# Designing a minibinder against the 6-Cys domain of P36p

A phenylalanine in a loop, alongside strands rich in valine, isoleucine and leucine, was the most distinctive residue of the site studied here. The target was the 6-Cys domain of the Plasmodium falciparum sporozoite surface protein P36p.

Target sequence: VCSNVIQDVISIGNVDICVVNVNSDEAQECILNNEFGKLLLFVCNMNDAFSTTAKTHPENCPSRAFVNQSNPTENSPEVDTYSIYPNLFGTNENRLNDTYSLYSTPYSNMDIDFSCLCYGDKQDKVKHIMRINIKKT

Starting minibinder, 68 residues: SFHMTRKFSANELKKIEKLAEELKKYYEDLKEKNKDDEPMSRYYERVIRNLREFLRELREYIRELESQ

The predicted pose of the binder on its target:
């Protein structure tokens, strides 16, 4: 039974931010809700030990992601998010051993969620989740 | 407007500031590469404006934390 620890969301200006600490022994989940004109920032945060870089799965998150998966794993089917929302994503690569994903949608004609996994050195033990809930506008 | 449900340290916020600066640069490059595609250029411009406002508010908050 997986009960993920839901992380707090912080809002600064038009940006909602949620941080997952990838070295946590408890599975963490960030859930951000899409609203038009808002930016959503996920941070896969490494702790102060910079021996590895936080990684996402799919590797190209969020351009590839899991769709409508309540409990995704690395074996879950991936979807090309651009095929659904071609102007949905801008994403950054790993920086300072953290991985950052930023995006916004201007409009949605459906309820849908996208998710990606987030790992540190303990990827075979603990899976952390970054999730966007998109509600029909 | 700030809504704080978790205290971030100034150092954590500085990491986020650096990321936001790099993201803004990334979107500025995308806007330039797509300047002839007006719907996409307008979308990138909106993102850049929001990042600029975010950076302004974030920097003010960092200064506030460091003055304590």

Every structure and outcome below was computed, and none was measured in a laboratory. Each round altered the parent sequence, meaning the best design up to that point. Residues belong to the binder unless marked as the target's.

Round 1. M4W+R6N+N50H changed the N-terminal strand, the following loop and the second helix of the starting design, which had no reliable placement on the target. Predicted binding was probably reduced, and the changes were dropped. The variant could not be placed either, so no contact explained the result.

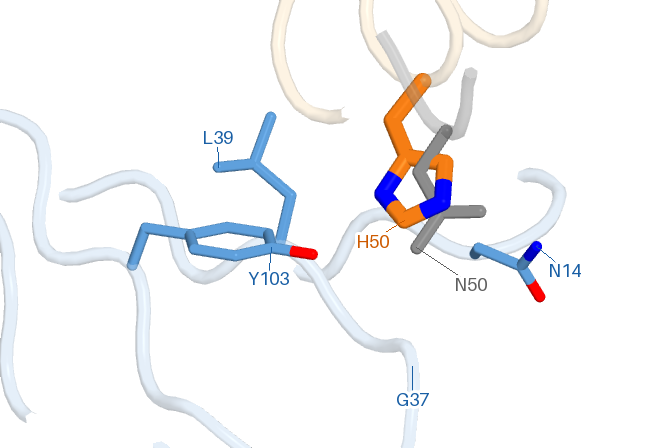
N50H near target Asn14, Leu39 and Tyr103, with the old side chain in gray, the new one in orange and target residues in blue. The close-ups each come from a single predicted structure, whose polar contacts are dashed; the text counts only contacts that most of the models share.

Round 2. T5M+Y27M+F54Y replaced a loop threonine and an aromatic residue in each helix, none with defined contacts. This was a poorer predicted binder and was discarded. Its position on the target remained uncertain, leaving the cause unknown.

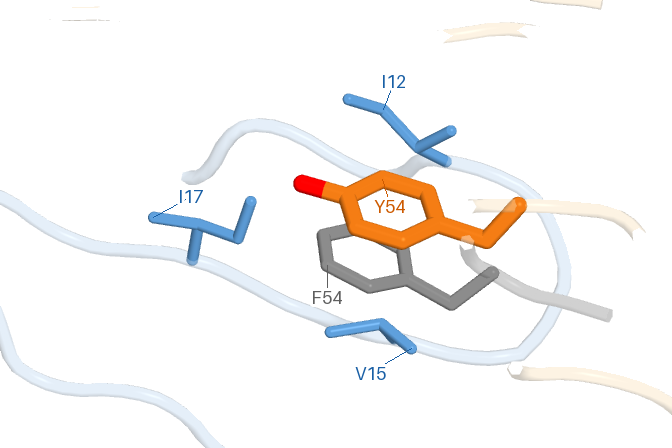
F54Y beside target Ile12, Val15 and Ile17.

Round 3. L19I+E22R+Y27F altered three first-helix residues that had no established partners. Predicted binding was essentially unchanged, and the parent sequence stayed. Ile19 lay against target Leu41, Val43 and Thr99, and Phe27 against target Tyr103. Arg22 formed a salt bridge with target Glu93 but also approached target Arg95, whose like charge may have offset the attraction.

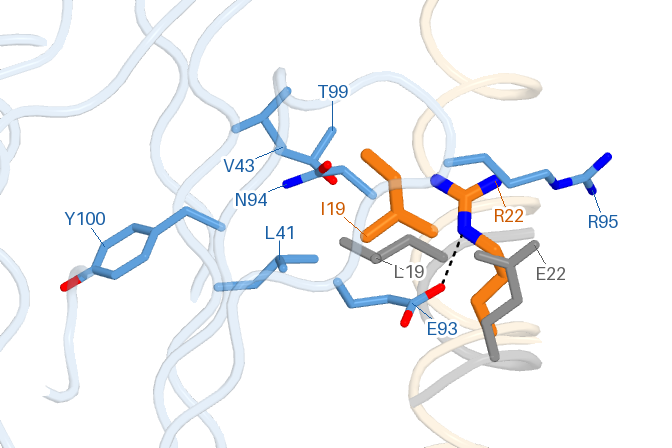
L19I+E22R with target Leu41, Val43, Glu93, Arg95 and Thr99.

Round 4. T5Y+Y27F+L58G enlarged a loop residue, removed a first-helix hydroxyl and deleted a second-helix side chain, all at positions without known contacts. The modelled interaction was about as strong as before, and nothing was kept. There was again no dependable arrangement to interpret.

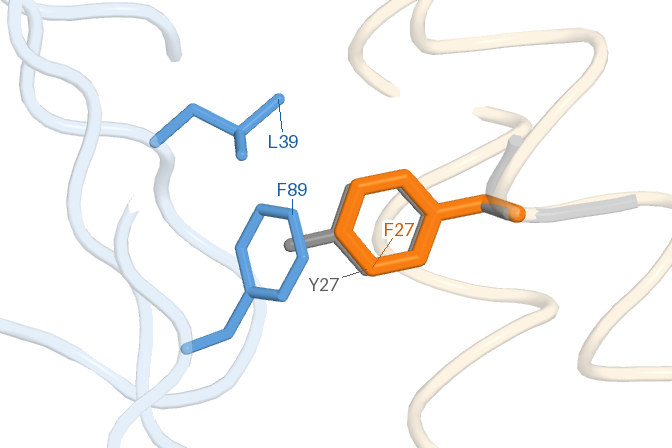
Y27F near target Leu39 and Phe89, with the old binder laid onto the new pose.

Round 5. F2I+M4I+N11R put two isoleucines in the strand and an arginine in the first helix, replacing residues with no assignable partners. The modelled interface improved greatly, and this became the parent sequence. Ile2 rested on target Ile12, Ile4 on target Ile10, and Arg11 formed a salt bridge with target Asp48. Isoleucine favors extended backbones and may have helped the strand pair with the target's, although the three contributions could not be separated.

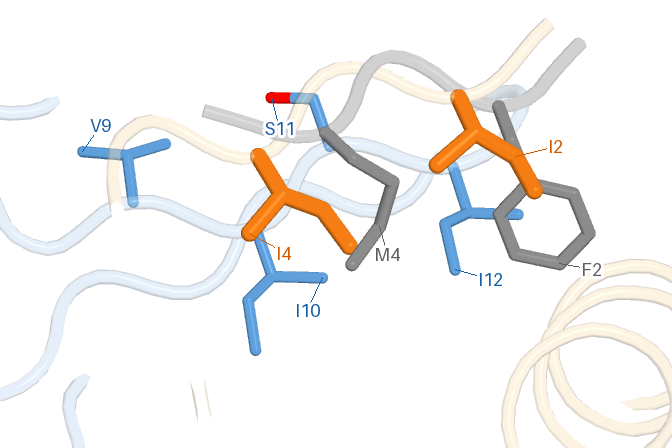
F2I+M4I along target Val9, Ile10, Ser11 and Ile12.

Round 6. In S1V+I2N+T5L+R11Y, the outgoing Ser1 had hydrogen-bonded to the backbone of target Gly13, and Thr5 to that of target Gln7 and Val9. Ile2 had touched target Ile12, and Arg11 had paired with target Asp48. The modelled interface deteriorated, and the variant was rejected. The binder shifted: Asn2 bonded to the backbone of target Ser11, Leu5 lay on target Ile10 and Ile12, and Val1 and Tyr11 had no lasting partners. His3 lost its backbone bond to target Ser11, suggesting that disturbed strand pairing was part of the cost.

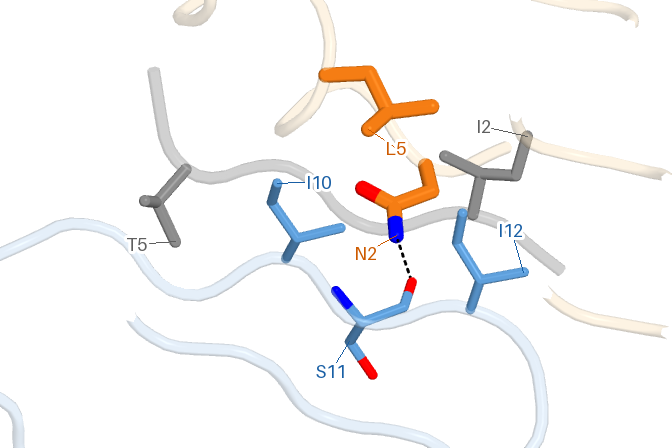
T5L+I2N with target Ile10, Ser11 and Ile12, the old binder being laid onto the new pose.

Round 7. R11K+K15R+E22R exchanged charged first-helix residues that had contacted target Asp48, Met46 and Arg95, respectively. Predicted binding held level, so the parent sequence was retained. Lys11 preserved the salt bridge, Arg15 added one with target Asp98, and Arg22 bonded to the backbone of target Leu96. Such polar contacts compete with water, which may explain the lack of a net gain.

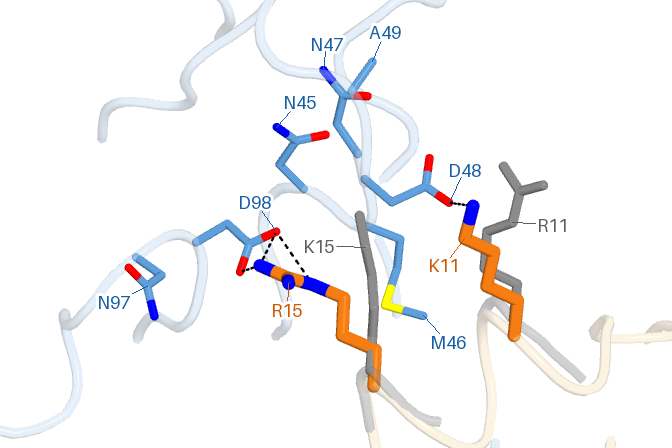
K15R+R11K near target Met46, Asp48 and Asp98.

Round 8. Of the residues replaced in A20V+Y26K+E32K, only Tyr26 had steady contacts, with target Thr91 and Glu93. The modelled interaction got slightly stronger, and all three changes were carried forward. Val20 grazed target Ile17 and Leu41, Lys26 skimmed target Glu93 through Leu96, and Lys32 stayed free. Leu19 also settled on target Val43 and Phe54 on target Ile10, so the small benefit may have come from closer hydrophobic packing.

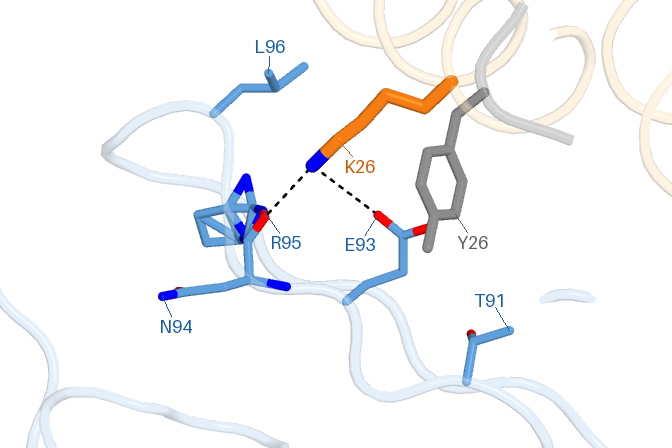
Y26K beside target Thr91, Glu93, Asn94, Arg95 and Leu96.

Round 9. T5F+K26L+Y27L+L30N replaced Thr5, bonded to the backbone of target Gln7 and Val9, and three first-helix residues with at most glancing contacts around target Glu93. The set was expected neither to help nor to hurt and was not adopted. Phe5 kept the main-chain bond to target Val9, Leu26 and Leu27 both touched target Asn94, and Asn30 hydrogen-bonded to it. These additions may have balanced losses that included the salt bridge from Arg6 to target Asp8.

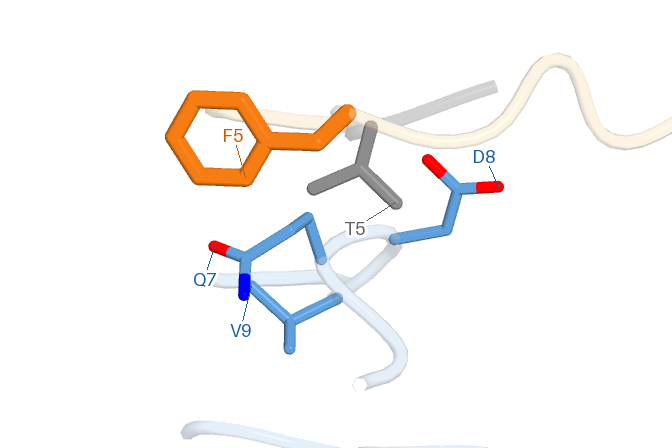
T5F with target Gln7, Asp8 and Val9.

Round 10. F8M+E21D+Y27F+K31L changed Phe8, which had lain against target Asp8, Ile10 and Val19, and three residues without stable partners. Predicted binding was about the same, leaving the parent sequence in place. Met8 retained only target Ile10, Phe27 reached target Asn94 and Leu102, and Asp21 and Leu31 remained unengaged. Packing lost in the loop was perhaps recovered along the helix.

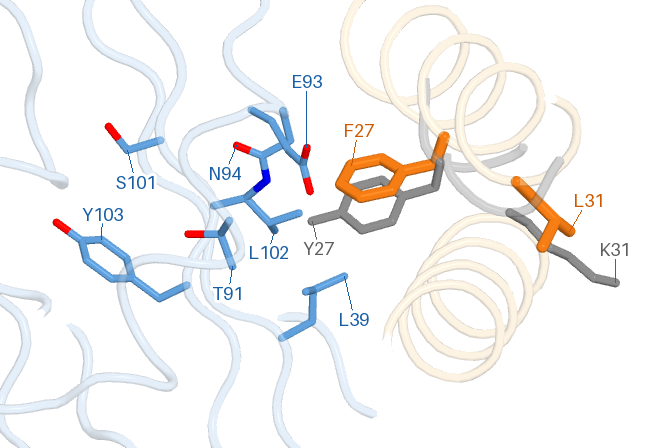
Y27F+K31L near target Asn94, Ser101, Leu102 and Tyr103.

Round 11. T5S+R11K+K31L involved Thr5, with its bonds to the target backbone, Arg11, now only brushing target Asp48 and Phe50, and the unengaged Lys31. The modelled interface was comparable, and the changes were set aside. Ser5 bonded to the backbone of target Gln7, Asp8 and Val9, while Lys11 and Leu31 made no steady contact. Serine retains threonine's hydroxyl, which probably let it fill the same role.

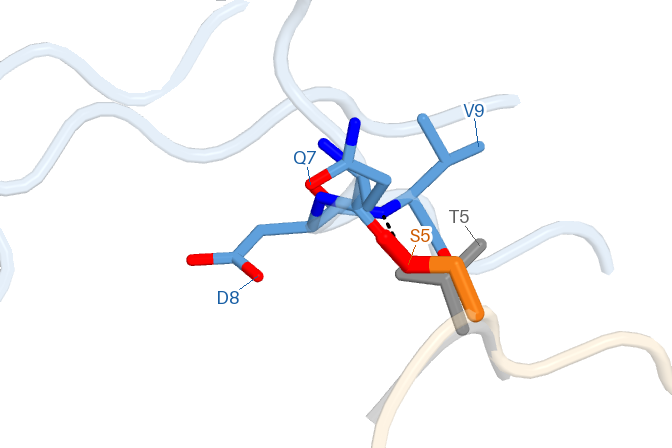
T5S next to target Gln7, Asp8 and Val9.

Round 12. E38R+Y43R+L58F+E60R altered the second helix, where Tyr43 had grazed target Ser104, Leu58 had touched target Ile12, and neither glutamate had a regular partner. This was a better predicted binder and became the parent sequence. Phe58 covered target Ile10 and Ile12, while Arg43, Tyr27, Tyr44 and Val47 gathered around target Phe89. Greater burial of these nonpolar residues was a plausible cause. Arg38 and Arg60 made no lasting contacts, but the added positive charge could also have contributed.

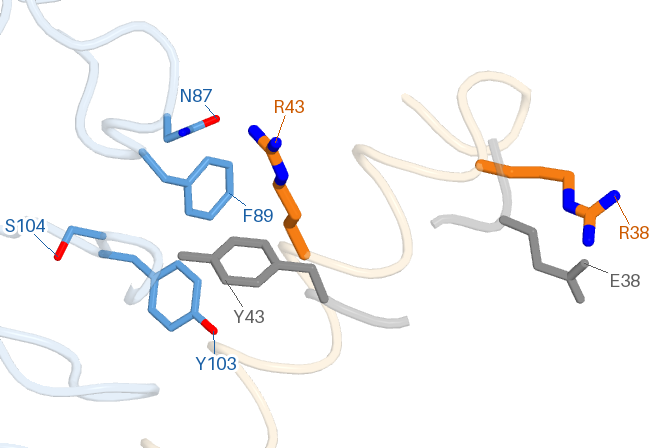
Y43R+E38R with target Asn87, Phe89, Tyr103 and Ser104.

Round 13. I4M+K15R+K26F+R43K replaced residues whose partners included target Ile10, Met46, Glu93 and Phe89, respectively. Predicted binding did not move appreciably, and the parent sequence stood. Each replacement kept that partner, and Arg15 added a salt bridge with target Asp98. The tolerated return of methionine suggested that isoleucine was not essential at position 4 in this background.

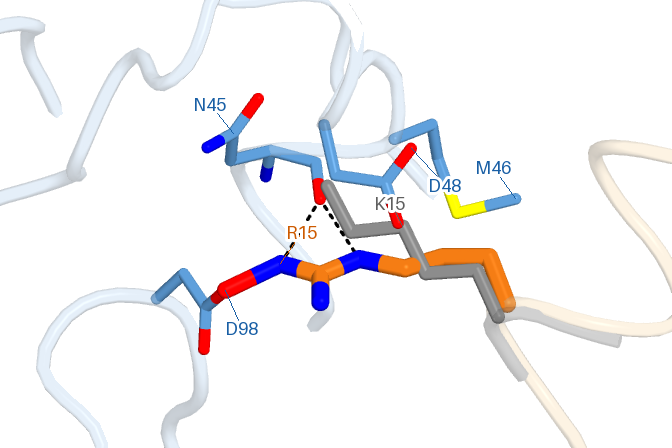
K15R among target Asn45, Met46, Asp48 and Asp98.

Round 14. Before K26Y+R46N+F58L, Lys26 had bonded to the backbone of target Glu93, Arg46 had bonded to target Tyr103, and Phe58 had spanned target Ile10 and Ile12. The modelled interaction probably got weaker, and the changes were dropped. Tyr26 only skimmed target Glu93 and Arg95, Asn46 had no steady partner, and Leu58 reached target Ile12 alone. All three positions lost contact, so any of them could have been responsible.

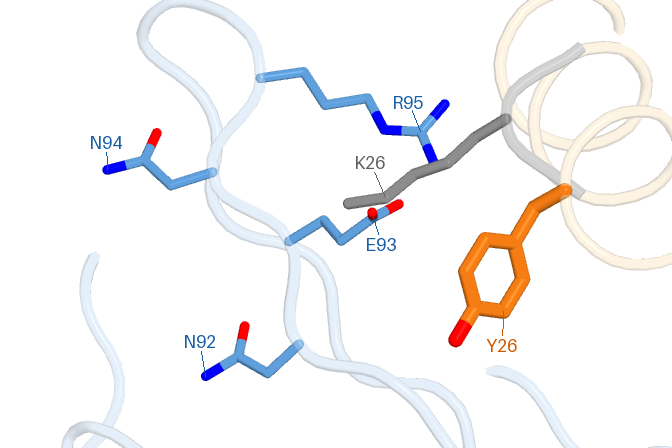
K26Y near target Asn92, Glu93, Asn94 and Arg95.

Round 15. T5S+L19I+K26H+R43Y changed residues that had touched target Val9, Val43, Glu93 and Phe89, respectively. The result was an equivalent predicted binder and was not kept. Ser5 and His26 preserved the hydrogen bonds to the target backbone, Ile19 added contact with target Tyr100, and Tyr43 bonded to the backbone of target Phe89. Tyr27, Tyr44 and Val47 came away from target Phe89, possibly cancelling the gains.

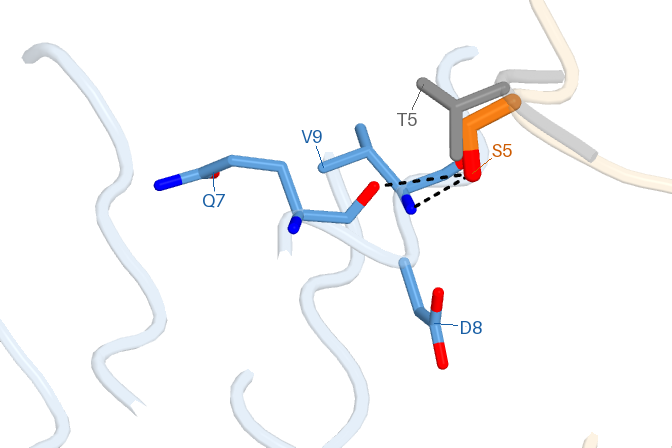
T5S alongside target Gln7, Asp8 and Val9.

Round 16. S1H+K15L+R46I replaced the loosely engaged Ser1 and two hydrogen-bond donors: Lys15, to the backbone of target Asn45 and Met46, and Arg46, to target Tyr103. Predicted binding was effectively unchanged, as was the parent sequence. His1 stayed peripheral, Leu15 leaned on target Met46, and Ile46 on target Tyr103. Nonpolar contact appeared able to substitute for these hydrogen bonds.

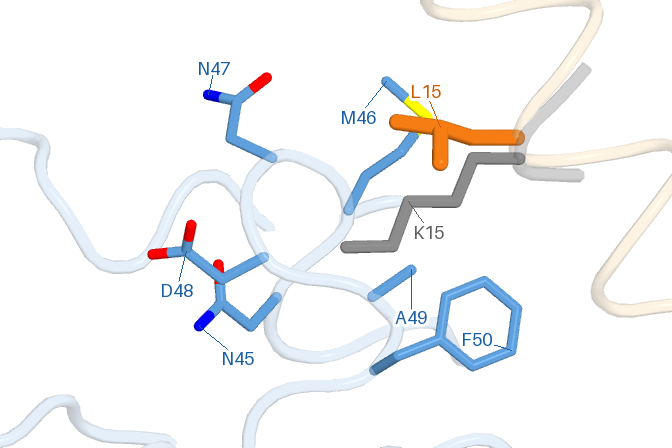
K15L with target Asn45, Met46, Asn47 and Asp48.

Round 17. In H3F+L30R+M40N+N50P, the original His3 had shared a backbone bond with target Ser11, Met40 had touched target Phe89, and Leu30 and Asn50 had only marginal contacts. The modelled interface was no better or worse overall, and the variant was passed over. Phe3 kept the backbone bond, Arg30 formed a salt bridge with target Glu93, Asn40 disengaged, and Pro50 met target Leu39. The new contacts may have compensated for the lost methionine and for proline's usual strain on a helix.

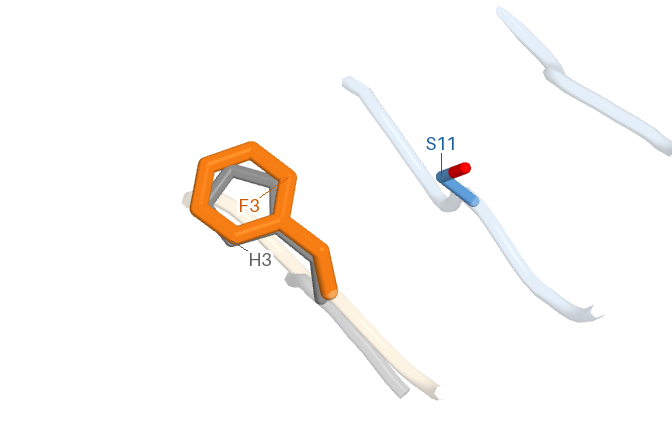
H3F beside target Ser11.

Round 18. H3F+K15L+R43S altered His3, paired with target Ser11, Lys15, bonded to target Asn45 and Met46, and Arg43, resting on target Phe89. The modelled interaction remained similar in strength, and the parent sequence was kept. Phe3 held the backbone bond, Leu15 touched target Asn47, and Ser43 still reached target Phe89. None of the three original side chains seemed indispensable.

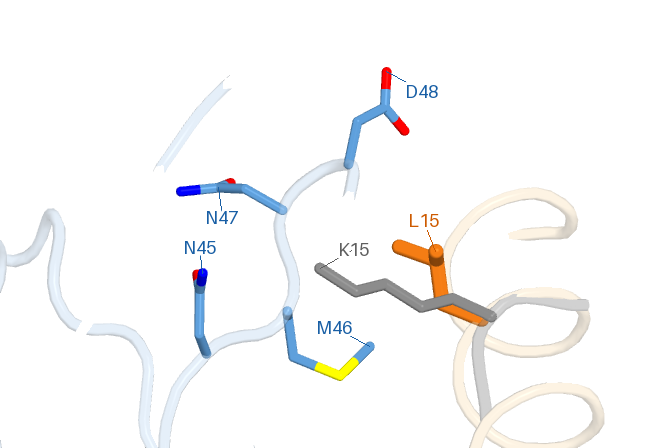
K15L near target Asn45, Met46, Asn47 and Asp48.

The best design came from round 12 and combined F2I+M4I+N11R, A20V+Y26K+E32K and E38R+Y43R+L58F+E60R. It was a far better predicted binder than the starting design, with a confidently modelled interface.

Final sequence: SIHITRKFSARELKKIEKLVEELKKKYEDLKKKNKDDRPMSRRYERVIRNLREFLREFRRYIRELESQ

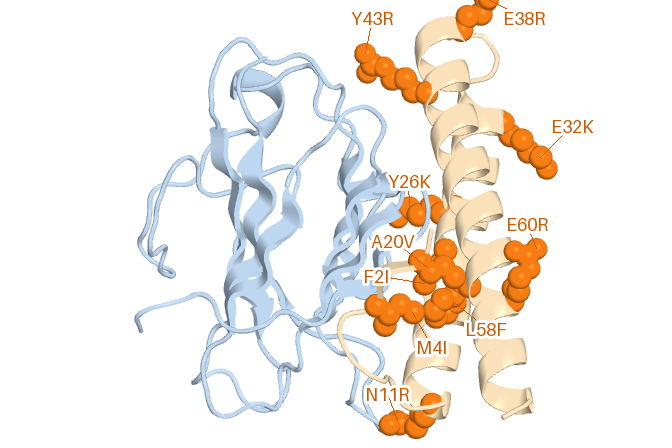
The whole final complex, with the target in pale blue, the binder in pale orange and side chains that differ from the start as orange spheres.

The predictions favored a binder whose N-terminal strand paired with target Val9 and Ser11 through the backbone at positions 5 and 3. Nonpolar side chains suited the neighboring positions: isoleucine at 2, and isoleucine or methionine at 4. Together with Phe8, Ile16, Phe54 and Phe58, they covered target Ile10 and Ile12. Threonine or serine at position 5 supplied extra hydrogen bonds, although phenylalanine was tolerated, and Arg6 complemented target Asp8.

Along the helices, the favored design placed aliphatic residues at 19, 23, 47 and 51 against target Val43, Leu41 and Leu39, and surrounded target Phe89 with positions 27, 40, 43, 44 and 47. Positions 3, 15, 26 and 43 accepted varied side chains, and extra peripheral salt bridges brought no evident gain in predicted binding. The predictions disfavored the combination that put a polar residue at 2 and removed the positive charge at 11, and probably also the one that shortened the side chains at 46 and 58. Because every round combined several changes, these preferences for individual positions remained inferences.